# A nanobody against a VapC toxin, substitution by substitution

The target was a VapC family toxin from a type II toxin-antitoxin system of Actinomycetes: MAGRRVAGDGTLVLDSEGLSKLVSGDARARSYLEIARGRRARVVVSAITLTEVLRGGAGDVLVHRVLSRIAIVPVSAEIARAAGELLGATGLSGHRCAIDAVVAATALDLARPVVILTSDPDDLNQLVDEPERPKHERVVVRHV

The starting nanobody was: EVQLVESGGGLVQAGGSLRLSCVASGITIKDDDMAWYRQPPGNERDWVATILGDFPIYADSVKGRFTVSRDNAKNTLYLQMNSLEPEDTATYYCWDIDKEIWGQGTLVTVSS

Predicted starting complex, target first:
């Protein structure tokens, strides 16, 4: 989705599990969404996440309802290249971690501060690690 | 028994200050993401401030006037509220995001 950035403070990124937790009404996921809304942060998913959560059937209704309030960030060639470089730098398996790497590369390119919601933070923490950047500017991964 | 207990609310004139405390028992709040919410009379609960690990963030309406902090030795979250306005009148709640626990709330009334 190409669109105007809303003036605000940062970005909340949902991976497939973060999105699923929000769809199911998880209290932690809802708290982070409320915080993002209160600071006028963008709430986004990578387009790659749609491949994980949509099946084309009636079970998608609640997912579509949530997605109607969320920006979808396309996976450009530049993001895909960056994701590959993250896999190379971390040594993580390309087949196992390709989707996480796309999410990480997307998050690293978004307006700071960035928080990623996931149920599997270990790989994402490695992929987004920026030790030279000031702590308050780093992408933060939160388990939900 | 696991609980969060807020205190420090009361009646204050506009322009005044209050410090709210949220004392945790039965859990340790160190390193948790913690938040303050408020519920104005007859309205829904609104987010006020969060400490994200050690990093505080604020709703626009309170930025520059309110400060959230944590004292791990006392297992306590604080909200320092300065330059209070009548619009700040609400019941204030502490929320531990990680453990999904609400406090019972403390009432703040700001008179003109």
């Amino acid at each position: 989705m190409a669109g105007r950035r809303v003036a605000g403070d940062g970005t909340l990124v949902l991976d497939s599990e973060g999105l699923s937790k929000l769809v199911s009404g998880d209290a932690r996921a809802r708290s982070y969404l409320e915080i993002a809304r209160g600071r006028r942060a963008r709430v986004v998913v990578s387009a790659i996440t749609l491949t994980e959560v949509l099946r084309g059937g009636a079970g998608d209704v609640l997912v579509h309802r949530v997605l109607s309030r969320i920006a979808i960030v396309p996976v450009s060639a530049e993001i895909a290249r960056a994701a590959g470089e993250l896999l190379g730098a971390t040594g993580l398996s390309g087949h196992r971690c390709a989707i996480d790497a796309v999410v990480a590369a997307t998050a690293l390119d978004l307006a700071r501060p960035v928080v990623i919601l996931t149920s599997d933070p270990d790989d994402l923490n490695q992929l987004v690690d920026e030790p030279e950047r000031p702590k308050h500017e780093r992408v933060v991964v939160r388990h939900v | 028994e696991v609980q969060l207990v807020e205190s420090g609310g009361g009646l204050v004139q506009a322009g005044g200050s209050l410090r709210l405390s949220c004392v945790a028992s039965g859990i340790t709040i160190k390193d948790d993401d913690m938040a303050w919410y408020r519920q104005p009379p007859g309205n829904e609960r609104d987010w006020v401030a969060t400490i994200l690990g050690d990093f505080p963030i604020y709703a626009d309406s309170v930025k520059g006037r309110f400060t959230v902090s944590r004292d791990n030795a006392k297992n306590t979250l604080y909200l320092q509220m300065n330059s209070l306005e009548p619009e700040d009148t609400a019941t204030y709640y502490c929320w531990d995001i990680d453990k999904e626990i609400w406090g019972q709330g403390t009432l703040v009334t700001v008179s003109s």

Let's look first at the site. Along a helical stretch of the target, R28, S31 and Y32 met the nanobody's CDR3, while E34, I35, G38, R39 and the loop residue R40 met its framework and CDR2. CDR2 also reached target H136, and CDR1 reached Y32 and R142, which lay on a strand.

Numbering runs sequentially along each chain, not by an antibody scheme. All structures and binding outcomes here were computed, and none was measured. Each mutant was built on, and compared with, the best design so far, which we'll call the template.

## D33->E

The nanobody substitution D33->E, in CDR1, gave a far poorer predicted binder. D33 had lain against target Y32 and R142, hydrogen-bonding to the first and forming a salt bridge with the second. Glutamate kept the charge but added a carbon, and the mutant could not be placed reliably. This suggested that reach mattered as well as charge. D33 stayed.

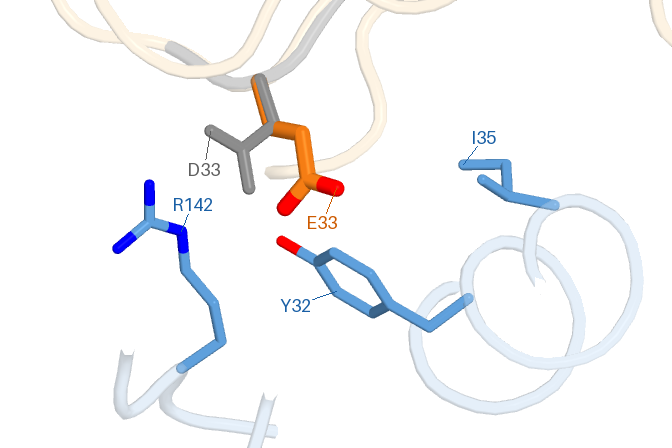
D33->E laid onto the template's pose near target Y32, I35 and R142, with the old side chain gray, the new one orange and target residues blue. In every panel, a dashed line is a polar contact in that particular model; only those that persist from model to model count as bonds in the text.

## F55->V

F55->V, in CDR2, was predicted to strengthen binding greatly and became the template. Valine rested against target H136, as phenylalanine had. Elsewhere, nanobody L52 gained contact with target R142, while I97 lost a backbone hydrogen bond to target R28. The smaller side chain may have let CDR2 settle closer.

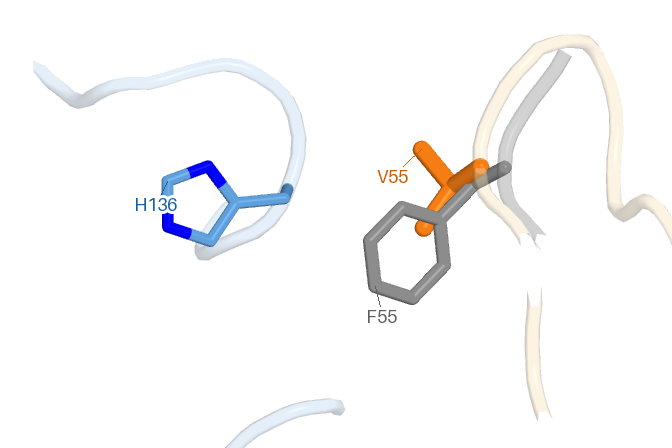
F55->V beside target H136.

## T28->S

With T28->S, in CDR1, the ranking was essentially unchanged. Neither residue made lasting contact with the target, so removing a methyl group probably had little to affect. The template kept T28.

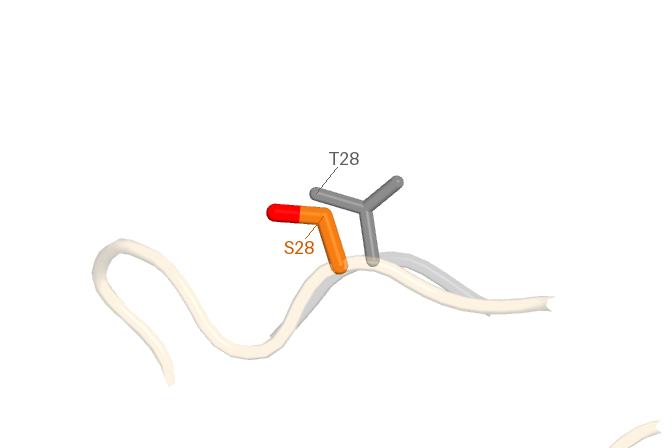
T28->S, with no target residue close enough to draw.

## I57->L

I57->L, in CDR2, ranked better and was carried forward. Both isomers leaned on target R39, whose long stem offers a nonpolar surface. Leucine's different branching may have fitted better, but the contacts did not explain the gain.

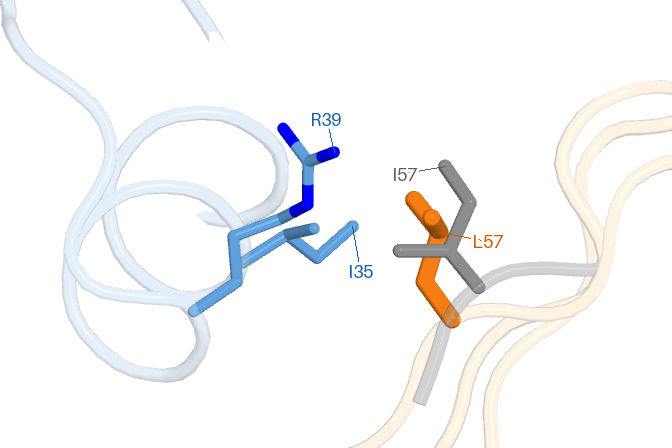
I57->L near target I35 and R39.

## D33->H, G53->A and V55->Y

Together, D33->H, G53->A and V55->Y ranked far worse and were dropped. No dependable pose emerged. Histidine removed the acid facing target R142, alanine added bulk near that arginine, and tyrosine restored a large ring at the position facing target H136. Their effects could not be separated.

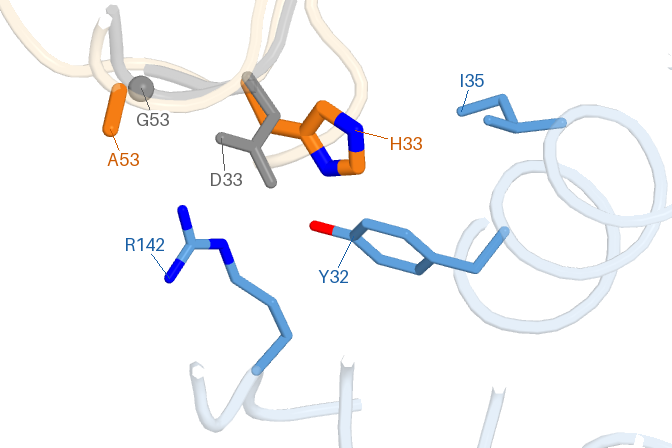
D33->H and G53->A laid onto the template's pose near target Y32, I35 and R142.

## V55->Q

V55->Q left predicted binding about level. Valine's contact with target H136 gave way to glutamine's light brush with P113 and H136. Avoiding a bulky ring here may therefore have mattered more than being nonpolar. Valine remained.

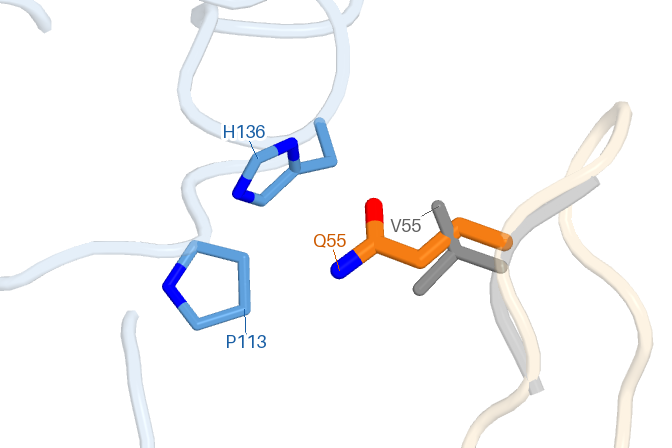
V55->Q near target P113 and H136.

## D98->S

D98->S, in CDR3, made no clear difference to the ranking and was not kept. Aspartate had formed a salt bridge with target R28, which serine only grazed. The bridge seemed dispensable, perhaps because water competes well for such charges.

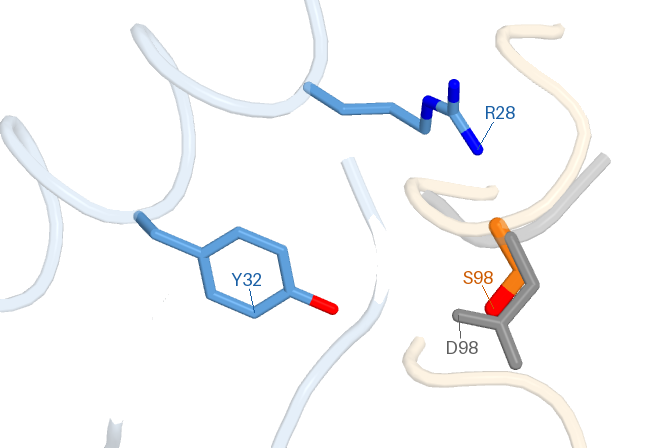
D98->S near target R28 and Y32.

## D33->E

On the current template, D33->E was predicted to destabilize the complex severely. The pose again became uncertain, so the improvements in CDR2 had not relieved the dependence on aspartate's fit against target Y32 and R142. D33 was retained.

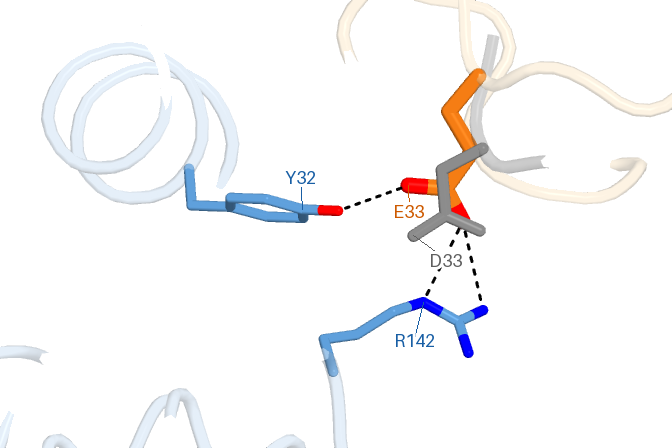
D33->E near target Y32 and R142.

## D54->L, Y58->F and D98->M

The combination of D54->L, Y58->F and D98->M ranked about the same, leaving the template unchanged. In CDR2, position 54 lost its faint contact with target K135, and position 58 still skimmed G38 and R39. M98 traded the salt bridge for a backbone hydrogen bond to target R28 and contact with R142. These positions appeared tolerant, although gains and losses could have canceled.

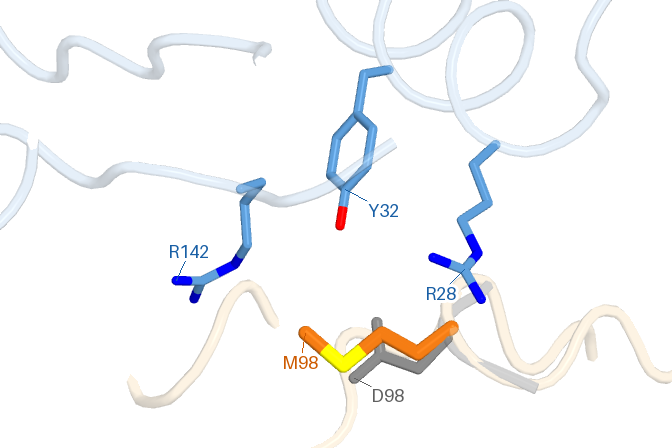
D98->M near target R28, Y32 and R142.

## G53->R, Y58->F and D98->L

G53->R with Y58->F and D98->L made a poorer predicted binder, which was set aside. Where glycine had grazed target R142, arginine placed a like charge close by. F58 lightly touched target R39, and L98 hydrogen-bonded to R28 through the backbone. Repulsion was the likeliest cause, since F58 and the loss of D98 had been tolerated before, but it was not isolated.

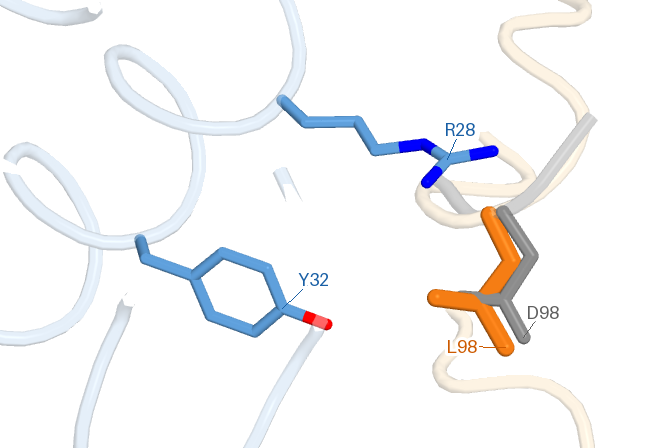
D98->L near target R28 and Y32.

## L52->I, G53->D and L57->I

A mutant carrying L52->I, G53->D and L57->I ranked far worse and was discarded. In the template, L52 lay loosely near target Y32, V115, V140 and R142, G53 near R142, and L57 against R39. The mutant had no trustworthy pose to compare. Reversing the helpful change at 57 may have contributed, but no substitution could be singled out.

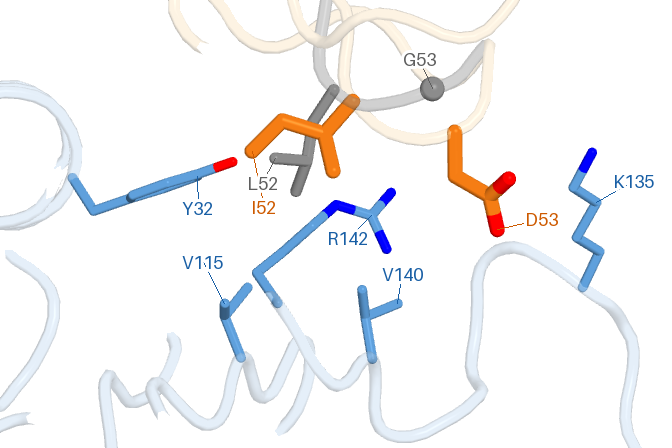
L52->I and G53->D near target Y32, V115, K135, V140 and R142.

## D33->E, D54->N and E100->D

Combining D33->E, D54->N and E100->D was predicted to weaken binding sharply, and the template stood. D54 had been marginal to target K135, while E100, in CDR3, had lain against target R28 and close to the like-charged D26. The new arrangement was unresolved. D33->E had done as much harm alone, so the other substitutions could not be judged.

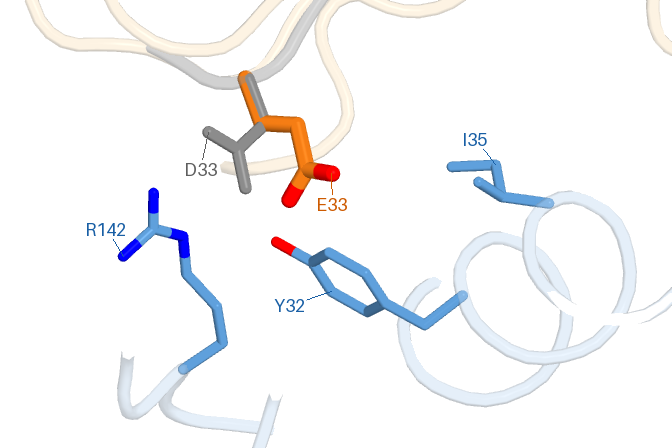
D33->E laid onto the template's pose near target Y32, I35 and R142.

## D33->N, L57->Y and Y58->S

D33->N, L57->Y and Y58->S together gave a much poorer predicted binder, which went no further. It could not be positioned with certainty. Asparagine kept aspartate's size but lacked the charge for target R142, a plausible cause. However, the larger residue facing target R39 and the lost ring at 58 could also have mattered.

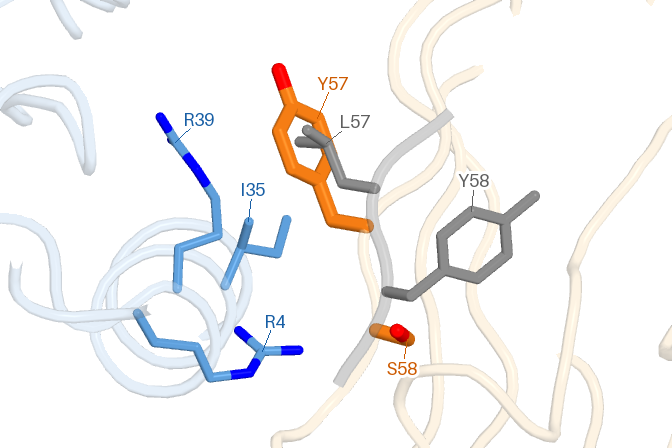
L57->Y and Y58->S near target R4, I35 and R39.

## D33->W

D33->W ranked far worse, so aspartate stayed. Tryptophan put a large, uncharged ring where a small acid had engaged target Y32 and R142, and no reliable pose was found. Every replacement at 33 was consistent with a need for both short reach and negative charge.

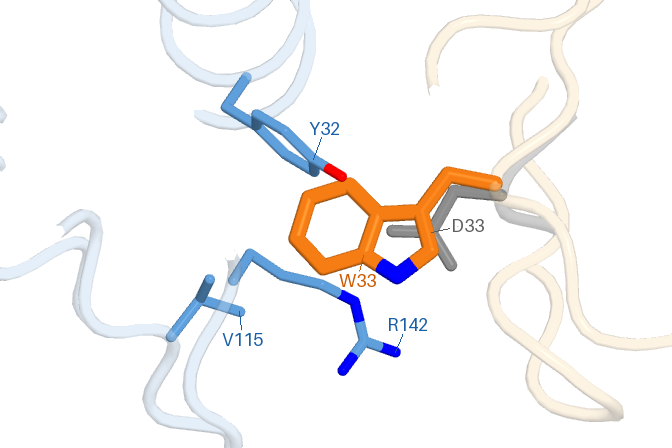
D33->W laid onto the template's pose near target Y32, V115 and R142.

## I97->N

I97->N, in CDR3, was predicted to destabilize the complex greatly and was rejected. Isoleucine had nestled against target R28, S31 and Y32. Asparagine still touched Y32 and hydrogen-bonded to it and S31, but nanobody D33 lost its close packing with Y32. The new hydrogen bonds apparently could not replace a well-fitted nonpolar side chain.

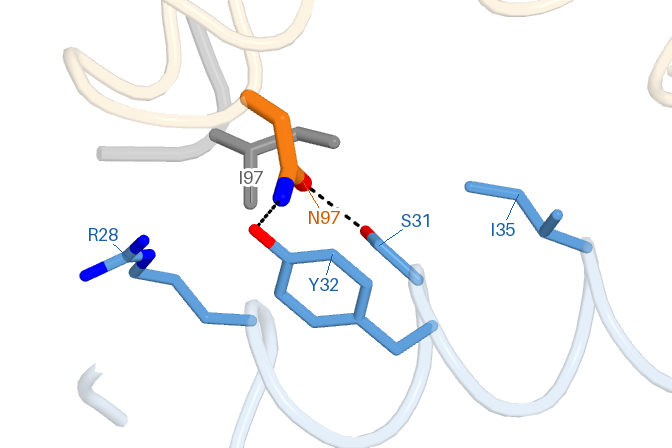
I97->N near target R28, S31, Y32 and I35.

## W95->P

Predicted binding weakened with W95->P, in CDR3, and tryptophan was kept. It had covered target A27 and hydrogen-bonded to S31, whereas proline made no lasting contact. Nanobody I97 also lost its packing with target R28 and S31. New contacts from D54 to target K135 and D60 to R40, and E100's escape from target D26, did not compensate. W95 probably helped seat CDR3 on the helix.

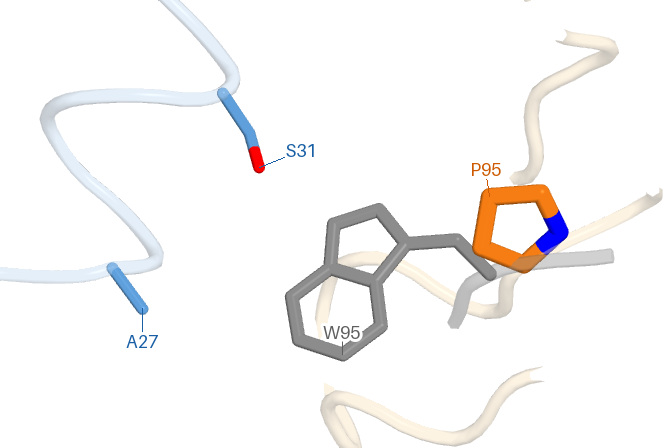
W95->P near target A27 and S31.

## G53->D, D98->S and E100->L

The set G53->D, D98->S and E100->L ranked better and became the template. D53 formed a salt bridge with target R142, which glycine had only grazed. S98 exchanged the salt bridge with target R28 for a backbone hydrogen bond. L100 lay against target A27 and R28, removing the acid near D26.

D98->S alone had been neutral, which pointed toward the other substitutions, though neither was isolated. G53->D had also appeared in a far worse mutant, so its company seemed to matter.

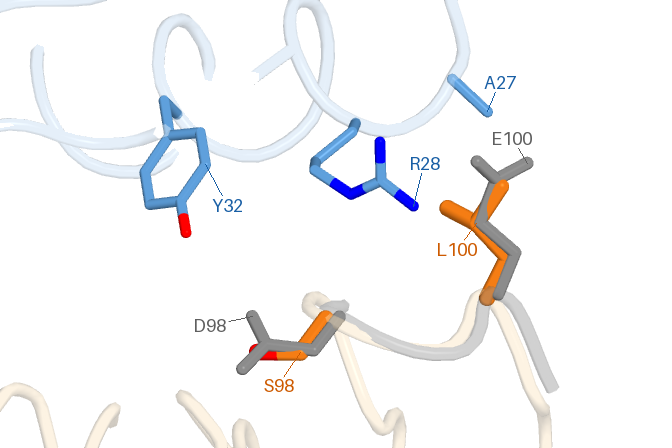
E100->L and D98->S near target A27, R28 and Y32.

## I97->Y

I97->Y yielded a far poorer predicted binder and was not adopted. Tyrosine kept isoleucine's backbone hydrogen bond to target R28 and its contacts with S31 and Y32, and also reached I35. Nanobody Y37 and W95 gained packing with target E34 and S31, respectively. But L52's contact and D53's salt bridge with target R142 were lost, as was L100's contact with A27. The larger ring may have shifted the nanobody away from these partners.

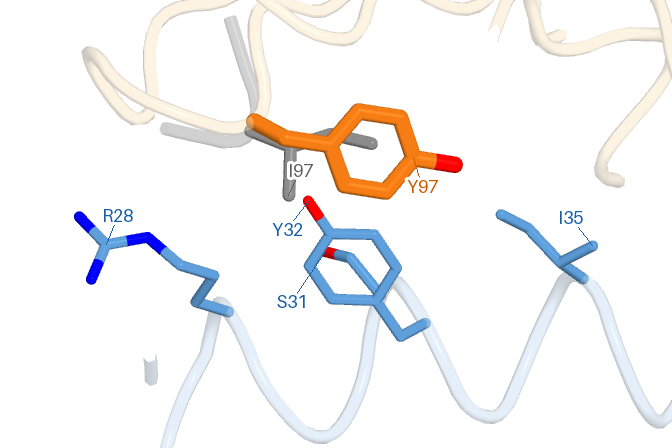
I97->Y near target R28, S31, Y32 and I35.

## What this target wants from a binder

The best design carried G53->D, F55->V, I57->L, D98->S and E100->L. It ranked far better than the start, with a confidently predicted interface.

Its sequence was: EVQLVESGGGLVQAGGSLRLSCVASGITIKDDDMAWYRQPPGNERDWVATILDDVPLYADSVKGRFTVSRDNAKNTLYLQMNSLEPEDTATYYCWDISKLIWGQGTLVTVSS

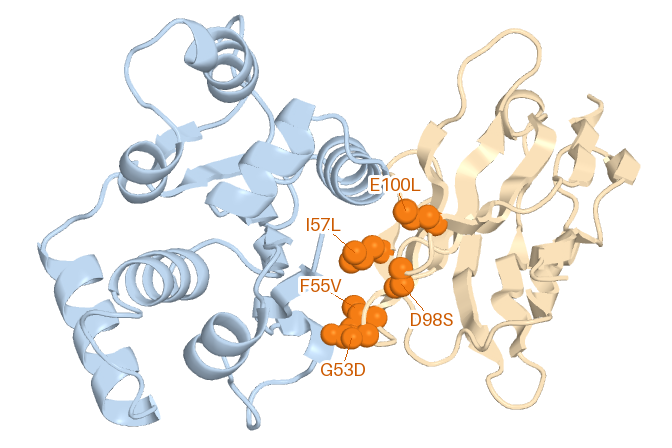
The final complex, with the target pale blue, the nanobody pale orange and side chains differing from the start as orange spheres.

So what did the predictions favor? Facing target Y32 and R142, they favored aspartate at 33, where even glutamate ranked far worse. The best design also met R142 with L52 and another acid, D53. Against the helix, they favored W95 and a medium-sized nonpolar residue at 97, and L100 suited A27 and R28 as part of a combination. In CDR2, they preferred valine or glutamine to phenylalanine near target H136, and leucine to isoleucine against R39.

Nanobody Y37, W47, T50 and D60 held the stretch from target E34 to R40 but were never varied. D54 paired with target K135 in the final model, though it had seemed replaceable earlier, as had D98.

The predictions argued against replacing D33 or W95, against a polar or bulky residue at 97 and, more tentatively, against positive charge beside target R142 or an acid near D26.